Scientist: The target is carbon storage regulator from Planctomycetaceae: MGWIRKESALLVLSRKTGESLLINDFQVTVGWIRFNKVQLVVSGVGDMLPVKQMLYMNEKIKVTTEIEIVVVNIRDEKVRVGITAPPGTAIQRL

The starting antibody Fv is: VH: QVQLQESGPGLVEPSGTLSLTCAVSGGSISSLQSWTWVRQTPGTGLEWIGEIDSLGITDYNPSLKSRVTISVDKSKNQFSLKLSSVIAADTAAYYCARTGDDGPAIAYWGQGTLVTVSS VL: DIQMTQSPSSLSASVGDRVSITCRASQNIYIDVNWYQQKPGKAPKLLINAASKLQSGVPSRVSGSGSGTDFTLTISSLQSEDFATYYCQQDFSNPYTFGQGTKVEIK

Backbone model:
Amino acid sequence: MGWIRKESALLVLSRKTGESLLINDFQVTVGWIRFNKVQLVVSGVGDMLPVKQMLYMNEKIKVTTEIEIVVVNIRDEKVRVGITAPPGTAIQRL
Amino acid sequence: QVQLQESGPGLVEPSGTLSLTCAVSGGSISSLQSWTWVRQTPGTGLEWIGEIDSLGITDYNPSLKSRVTISVDKSKNQFSLKLSSVIAADTAAYYCARTGDDGPAIAYWGQGTLVTVSS
Amino acid sequence: DIQMTQSPSSLSASVGDRVSITCRASQNIYIDVNWYQQKPGKAPKLLINAASKLQSGVPSRVSGSGSGTDFTLTISSLQSEDFATYYCQQDFSNPYTFGQGTKVEIK
Repeated sequence: MGWIRKESALLVLSRKTGESLLINDFQVTVGWIRFNKVQLVVSGVGDMLPVKQMLYMNEKIKVTTEIEIVVVNIRDEKVRVGITAPPGTAIQRL
Repeated sequence: QVQLQESGPGLVEPSGTLSLTCAVSGGSISSLQSWTWVRQTPGTGLEWIGEIDSLGITDYNPSLKSRVTISVDKSKNQFSLKLSSVIAADTAAYYCARTGDDGPAIAYWGQGTLVTVSS
Repeated sequence: DIQMTQSPSSLSASVGDRVSITCRASQNIYIDVNWYQQKPGKAPKLLINAASKLQSGVPSRVSGSGSGTDFTLTISSLQSEDFATYYCQQDFSNPYTFGQGTKVEIK
């Protein structure tokens, strides 16, 4: 379900295990969550294989040169991610 | 499905460099979980050496960090271990491995290879 | 480093017995414990991750429990193929340390 479009450079969203965000044409999925770390899975467009990255709290992954995700915190089996992106970037919860 | 096979010299002289390669088949090294080295001795048991992820980011056991390098060769679908300045205590069975889909636990293991440090 | 202390170091049991192996962490590691089985001459085999999550292909007589610092691996009805050494491992923080092992001997 697409619903949210943000124009600001920073956005904080919560996701549970298996839930995804769509950032433009990139899908970011939470693979698994532990107390102090999370796995994020980034899927690109086309035939690109997914990239899986283990991130501790406050660690970052770049989706593109201009789009970055930081693990803000982890609570109640949810991860809060901060998204830094240019204005006009489409972001939706899936 | 994913299969891992260690290779490298079984005998290394003291102060030399232990060098092992892990060939990965049944899966791609480029976008999968972390690729891990573990060693085992009767005296010290199992010891996690370190790992490398799909972005090339390494994480090493602090006790070995000054002597260890883990690398990926994507073109050969292989990853490697180098341990420099070896001593007798580095004699062990060395396993290459991969984490599972559900956390950092080590789900896929090679058969292991014995490396002896001896003059 | 987080120390993982297993007990007992060895045990002998008969087919059909309930066997329990404990692992104590030197600090709170929540549920970040894995259990492995290793038979002579073979690599370890992952049985359980996240304290209680059974791996595919592992028989249901094997279970794990615990949180915080105290963890237990239980085999509810021991079979002859369960003769092996069992290791716990924490994956909460680097280095991901293993327990020293528990050897299970079958009469």

Where do they meet?

Colleague: On target strands carrying W32, R34, K37, K52, M54 and Y56, and the loop at F35 and N36. Antibody residues are marked heavy or light and numbered sequentially along each chain; unmarked residues are the target's. All structures and binding effects here are computed, not measured. Each step modifies the baseline, the best design so far.

Scientist: Take heavy S31I/D53F with light Y30K. Heavy S31 rests on L49, heavy D53 hydrogen-bonds to Q53, and light Y30 lies against F35.

Colleague: Computed binding goes down sharply, with no reliable pose. Losing a hydrogen bond and an aromatic contact could both matter.

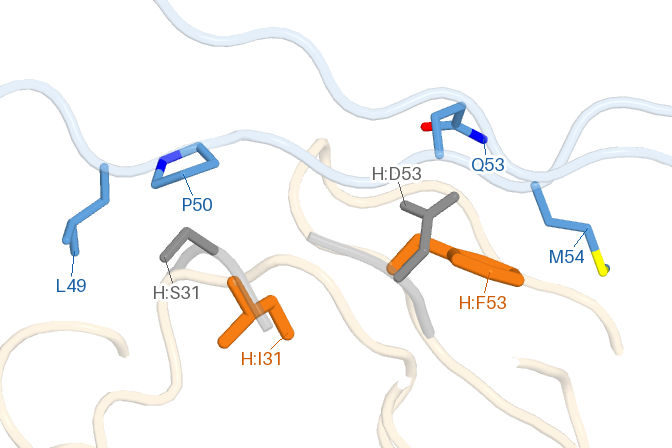
Heavy S31I/D53F near L49 and Q53, with old side chains gray, new ones orange and target residues blue. In every panel, a dashed line is a polar contact in that particular model; the discussion ignores those that don't recur across predictions.

Scientist: What about light Y30W alone, at that F35 contact?

Colleague: Again computed binding goes far down, and the complex is uncertain. Perhaps the larger ring fits poorly in these surroundings.

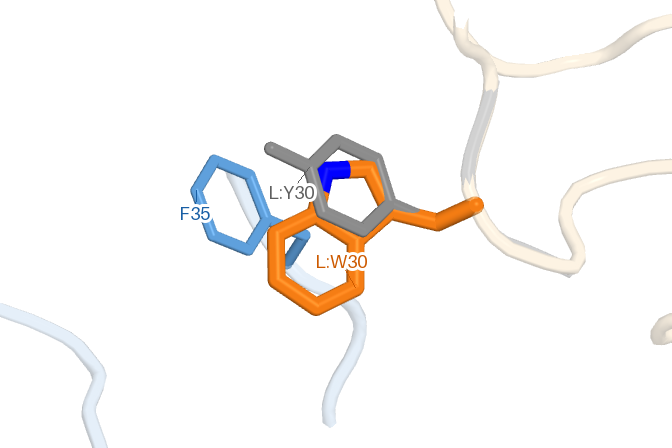
Light Y30W beside F35.

Scientist: Next, heavy S54A/D101R with light N49L. Heavy S54 hydrogen-bonds to the K52 backbone, heavy D101 grazes W32, Q39 and K52, and framework residue light N49 brushes R34.

Colleague: Computed binding goes down steeply, without a dependable structure. Alanine cannot keep that hydrogen bond, and arginine may repel K52.

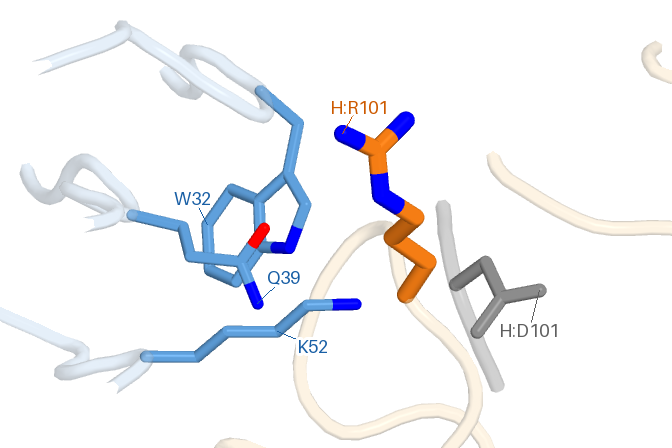
Heavy D101R near W32, Q39 and K52.

Scientist: And heavy S31V/G100E with light F92Y? Heavy S31 touches L49, heavy G100 has no lasting contact, and light F92 lies against F35 and N36, its backbone bonding to N36 and K37.

Colleague: Down goes computed binding, by a lot. No pose is convincing, so the cause stays unclear.

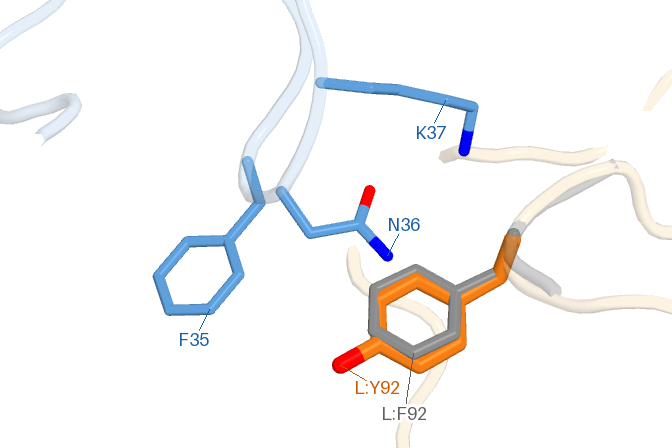
Light F92Y beside F35, N36 and K37.

Scientist: Heavy D102V replaces an aspartate that skims W32 and R34.

Colleague: Computed binding goes down, and the placement is uncertain. A branched, hydrophobic side chain may suit this loop position poorly.

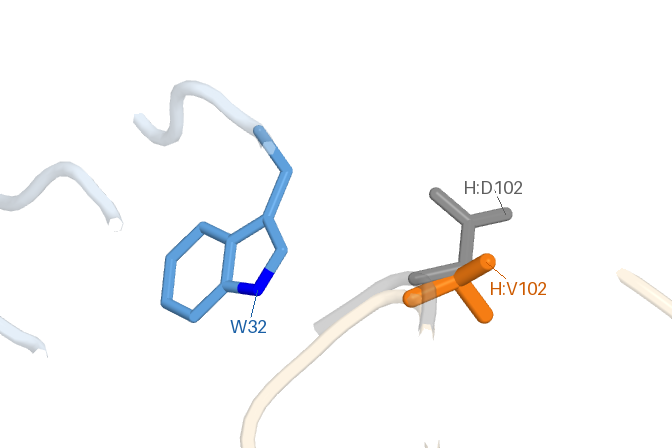
Heavy D102V near W32.

Scientist: Light N94 has no stable contact. What does light N94R do?

Colleague: Computed binding goes up, making this the baseline. The arginine lies against Y56 and forms a salt bridge with E59, while heavy P104 gains contact with K37. Its length and positive charge probably reach partners asparagine cannot.

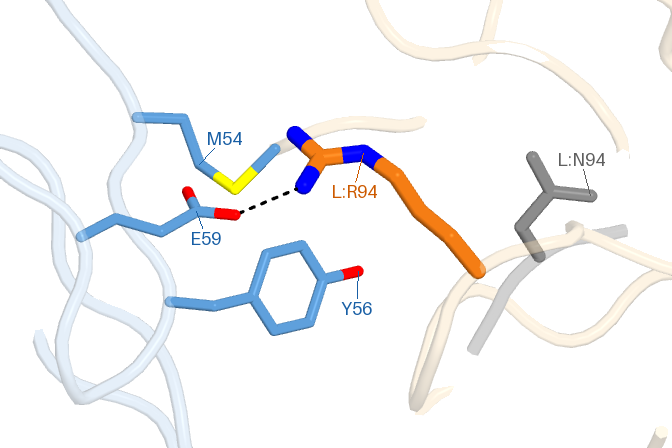
Light N94R with M54, Y56 and E59.

Scientist: Then heavy G103L, where glycine just brushes W32 and R34?

Colleague: Computed binding goes down. Leucine only grazes W32, although heavy D102 gains a salt bridge with K52 and a backbone hydrogen bond to W32. The contacts don't explain the loss.

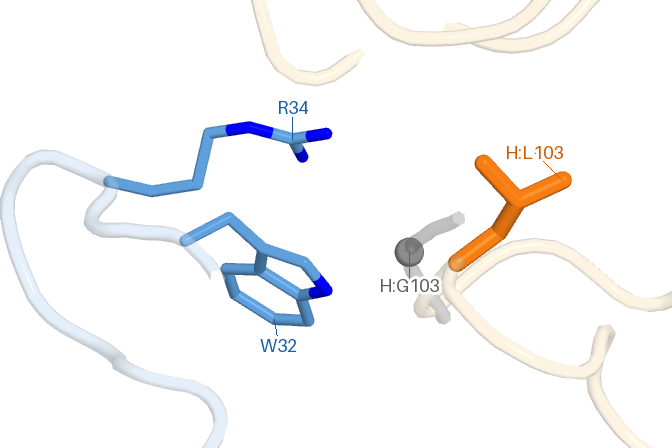
Heavy G103L near W32 and R34.

Scientist: Consider heavy L32E/G103P with light A50P. Heavy L32 skims P50 and K52, heavy G103 skims W32 and R34, and light A50 skims R34.

Colleague: That sends computed binding far down, leaving no trustworthy pose. Proline restricts the backbone, so either one might distort its loop.

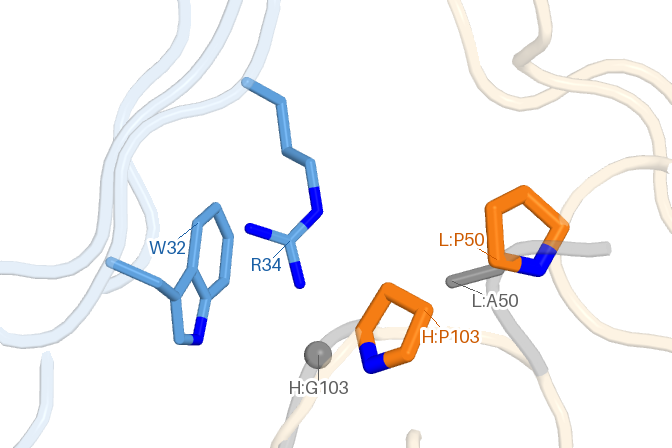
Heavy G103P and light A50P near W32 and R34.

Scientist: And heavy L32Q alone, at that marginal contact with P50 and K52?

Colleague: Computed binding goes up, and the baseline takes it. Glutamine itself hardly reaches K52, but heavy Q33 now leans on that lysine, heavy D101 forms a salt bridge with it, and the light F92 backbone bonds to Y56. The benefit looks indirect.

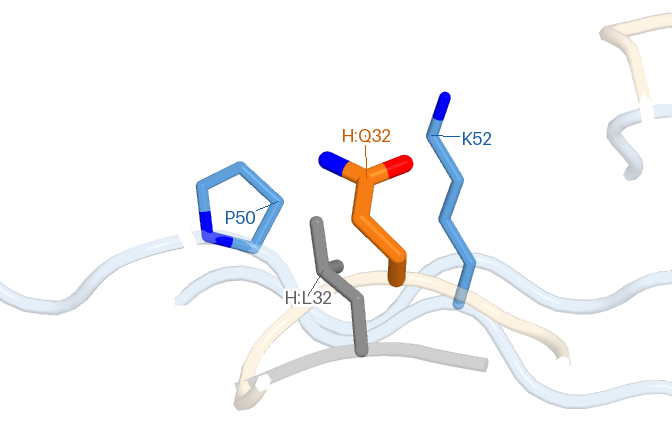
Heavy L32Q near P50 and K52.

Scientist: Now heavy D102G/G103L with light Y30W. Both heavy residues graze W32 and R34, and light Y30 meets F35.

Colleague: Together they make computed binding go up, and all are kept. The heavy G102 backbone hydrogen-bonds to Q39, heavy L103 brushes W32, Q39 and M54, and light W30 holds F35. Heavy L55 gains K62 and light D91 a salt bridge with K37, while heavy Q33 and D101 lose their K52 contacts and heavy D53 its Q53 bond.

Scientist: Yet two of those substitutions lower computed binding alone.

Colleague: On earlier baselines, yes. Glycine may let the heavy loop resettle and accommodate them, but no variant isolates it.

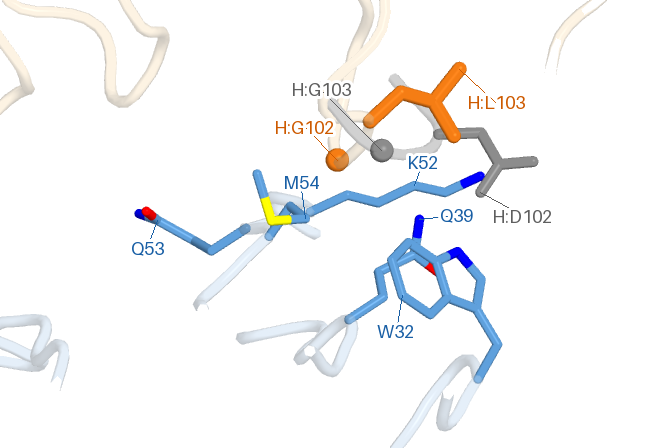
Heavy D102G/G103L near W32, Q39, K52 and M54.

Scientist: How about heavy L55V with light D91Y/F92H? Heavy L55 rests on K60 and K62. Light D91 makes salt bridges with R34 and K37, and light F92 covers F35 and N36.

Colleague: Computed binding goes down heavily, with no settled pose. Removing an acid from beside those basic residues is a likely contributor.

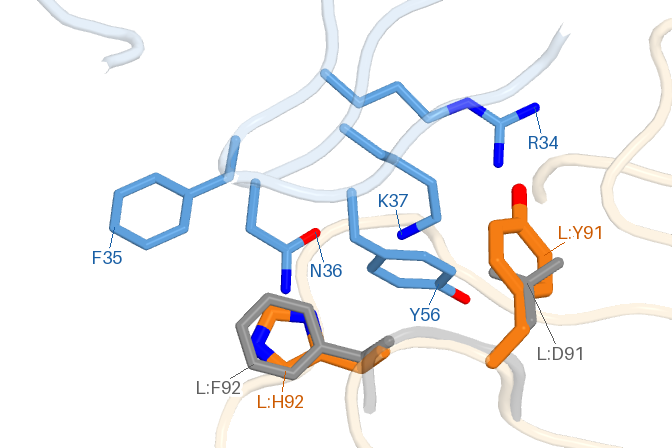
Light D91Y/F92H near R34, F35, N36, K37 and Y56.

Scientist: Take heavy Q32Y/S54H with light A50W. Heavy Q32 now touches Q53, heavy S54 has no persistent partner, and light A50 skims R34.

Colleague: Computed binding goes down a long way. Heavy Y32 contacts V51 and Q53 and bonds to the K62 backbone, heavy H54 grazes Q53, and light W50 presses on W32 and R34. However, light D32 and D91 lose their salt bridges with R34, perhaps because tryptophan crowds it.

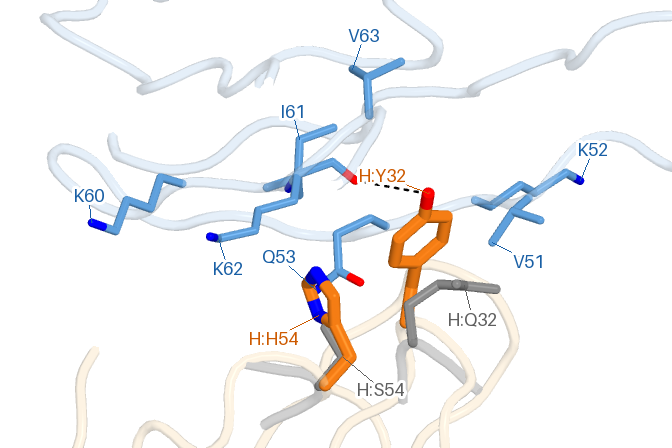
Heavy Q32Y/S54H near V51, Q53 and K62.

Scientist: Next is heavy G102S with light F92M/R94I. Heavy G102 bonds to Q39, light F92 meets F35 and N36, and light R94 holds Y56 and E59.

Colleague: Computed binding goes well down, and no pose is credible. Isoleucine cannot pair with E59, though the other substitutions may also cost something.

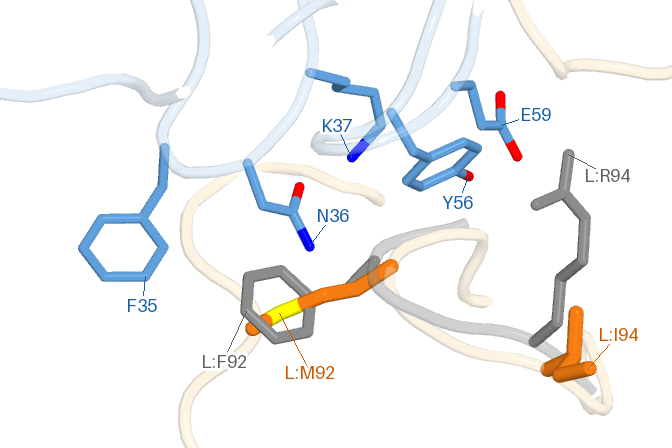
Light F92M/R94I near F35, N36, Y56 and E59.

Scientist: What about heavy G102Y alone, at that backbone bond to Q39?

Colleague: Computed binding goes down greatly. Tyrosine settles against K52 and heavy D101 takes over the Q39 bond, but heavy L55 loses K62 and heavy P104 loses M54. The bulk seems to shift the interface.

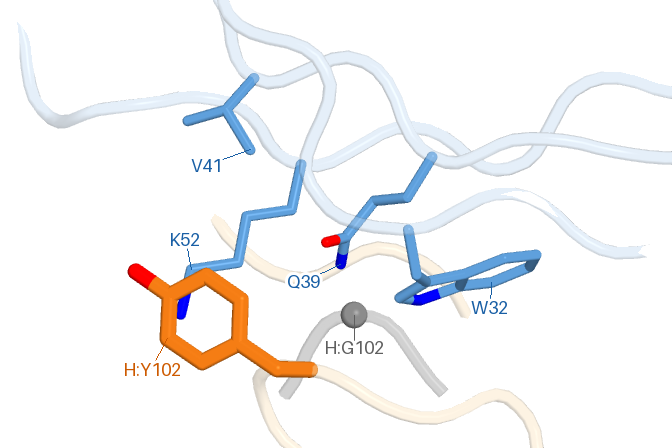
Heavy G102Y near W32, Q39 and K52.

Scientist: And heavy S31P/D59K/T99R? None of those positions currently has a lasting contact.

Colleague: Computed binding goes up, giving a new baseline. Heavy R99 lies against M54, heavy K59 just reaches E59, and heavy P31 remains without a partner. Added packing and a better charge match near E59 may both help; their shares are unknown.

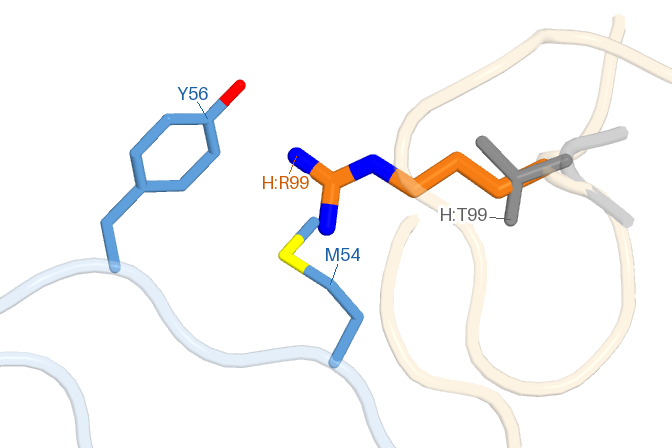
Heavy T99R near M54 and Y56.

Scientist: Then heavy L55T with light D32N/F92N. Heavy L55 contacts K60 and K62, light D32 pairs with R34 and K37, and light F92 meets F35 and N36.

Colleague: Computed binding goes down drastically, with no reliable complex. Charge pairing and hydrophobic packing are plausibly lost together.

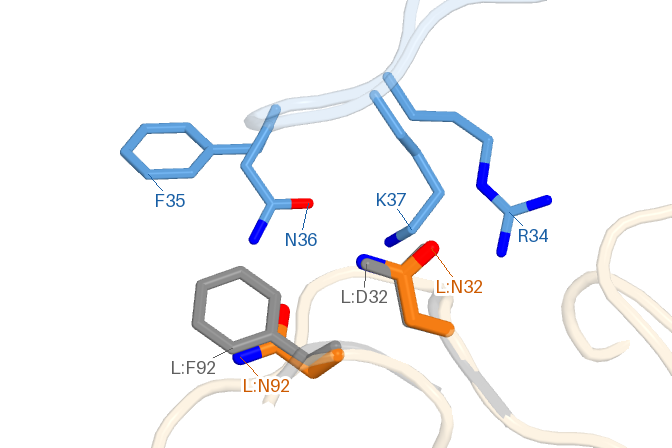
Light D32N/F92N near R34, F35, N36 and K37.

Scientist: Suppose only those salt bridges with R34 and K37 are touched, with light D32S.

Colleague: That suffices to send computed binding far down, again without a dependable pose. Serine is short and neutral, which suggests the carboxylate is an anchor.

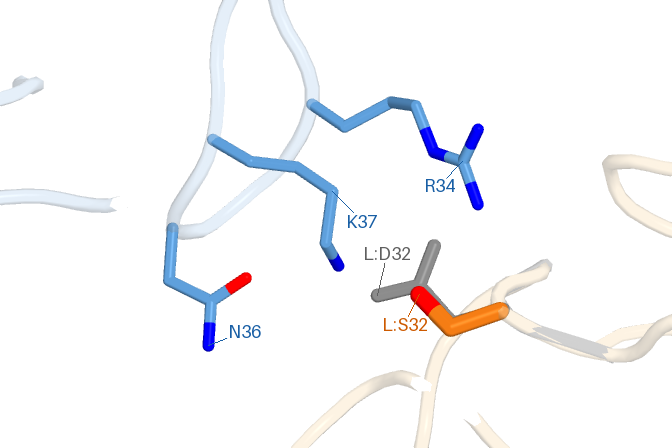
Light D32S near R34, N36 and K37.

Scientist: What of heavy L55I/K59F with light I31F? Heavy L55 rests on K60 and K62, heavy K59 grazes E59, and light I31 grazes R34.

Colleague: Computed binding goes down. Light F31 lies against R34 and heavy F59 skims E59, but heavy I55 keeps only K60, and light R94 loses Y56. The lost packing may outweigh the gain.

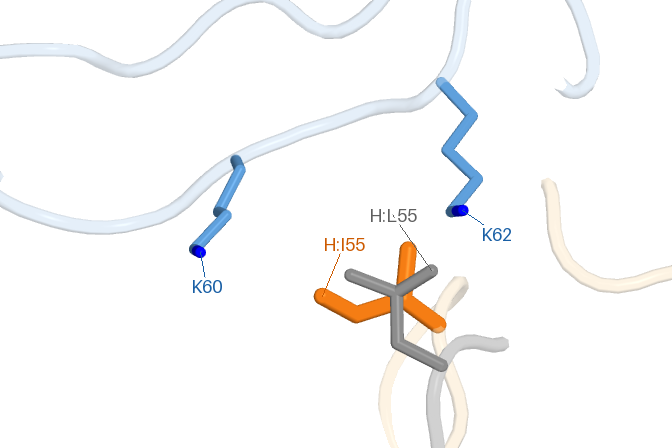
Heavy L55I near K60 and K62.

Scientist: Which design comes out best overall?

Colleague: The one with heavy S31P/L32Q/D59K/T99R/D102G/G103L and light Y30W/N94R. Its computed binding is far above the start, and its interface is predicted with confidence. Its sequence is: VH: QVQLQESGPGLVEPSGTLSLTCAVSGGSISPQQSWTWVRQTPGTGLEWIGEIDSLGITKYNPSLKSRVTISVDKSKNQFSLKLSSVIAADTAAYYCARRGDGLPAIAYWGQGTLVTVSS VL: DIQMTQSPSSLSASVGDRVSITCRASQNIWIDVNWYQQKPGKAPKLLINAASKLQSGVPSRVSGSGSGTDFTLTISSLQSEDFATYYCQQDFSRPYTFGQGTKVEIK

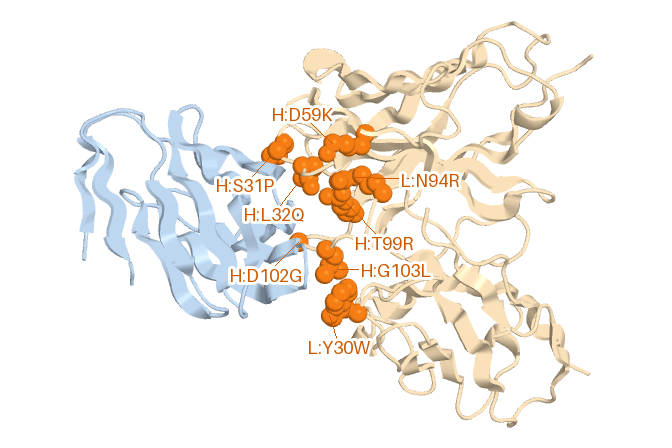
The final complex, with target pale blue, binder pale orange and side chains that differ from the start as orange spheres.

Scientist: So what does this target want?

Colleague: The predictions favor acids at light D32 and D91 facing R34 and K37, and a long basic side chain at light R94 for Y56 and E59. They favor aromatics at light W30 and F92 against the F35 loop, and at light Y96 against Y56. Heavy L55 supplies hydrophobic packing on K60 and K62, heavy R99 reaches M54, and heavy P104 fits against W32, K37 and M54. Heavy G102 seems best left small, its backbone bonding to Q39 and K52.

They argue against neutralizing light D32, adding bulk at heavy G102, or crowding R34 at the expense of its salt bridges. Changes at heavy L55 and light D91 and F92 also lower computed binding, but only ever appear in combinations, so those preferences are less certain.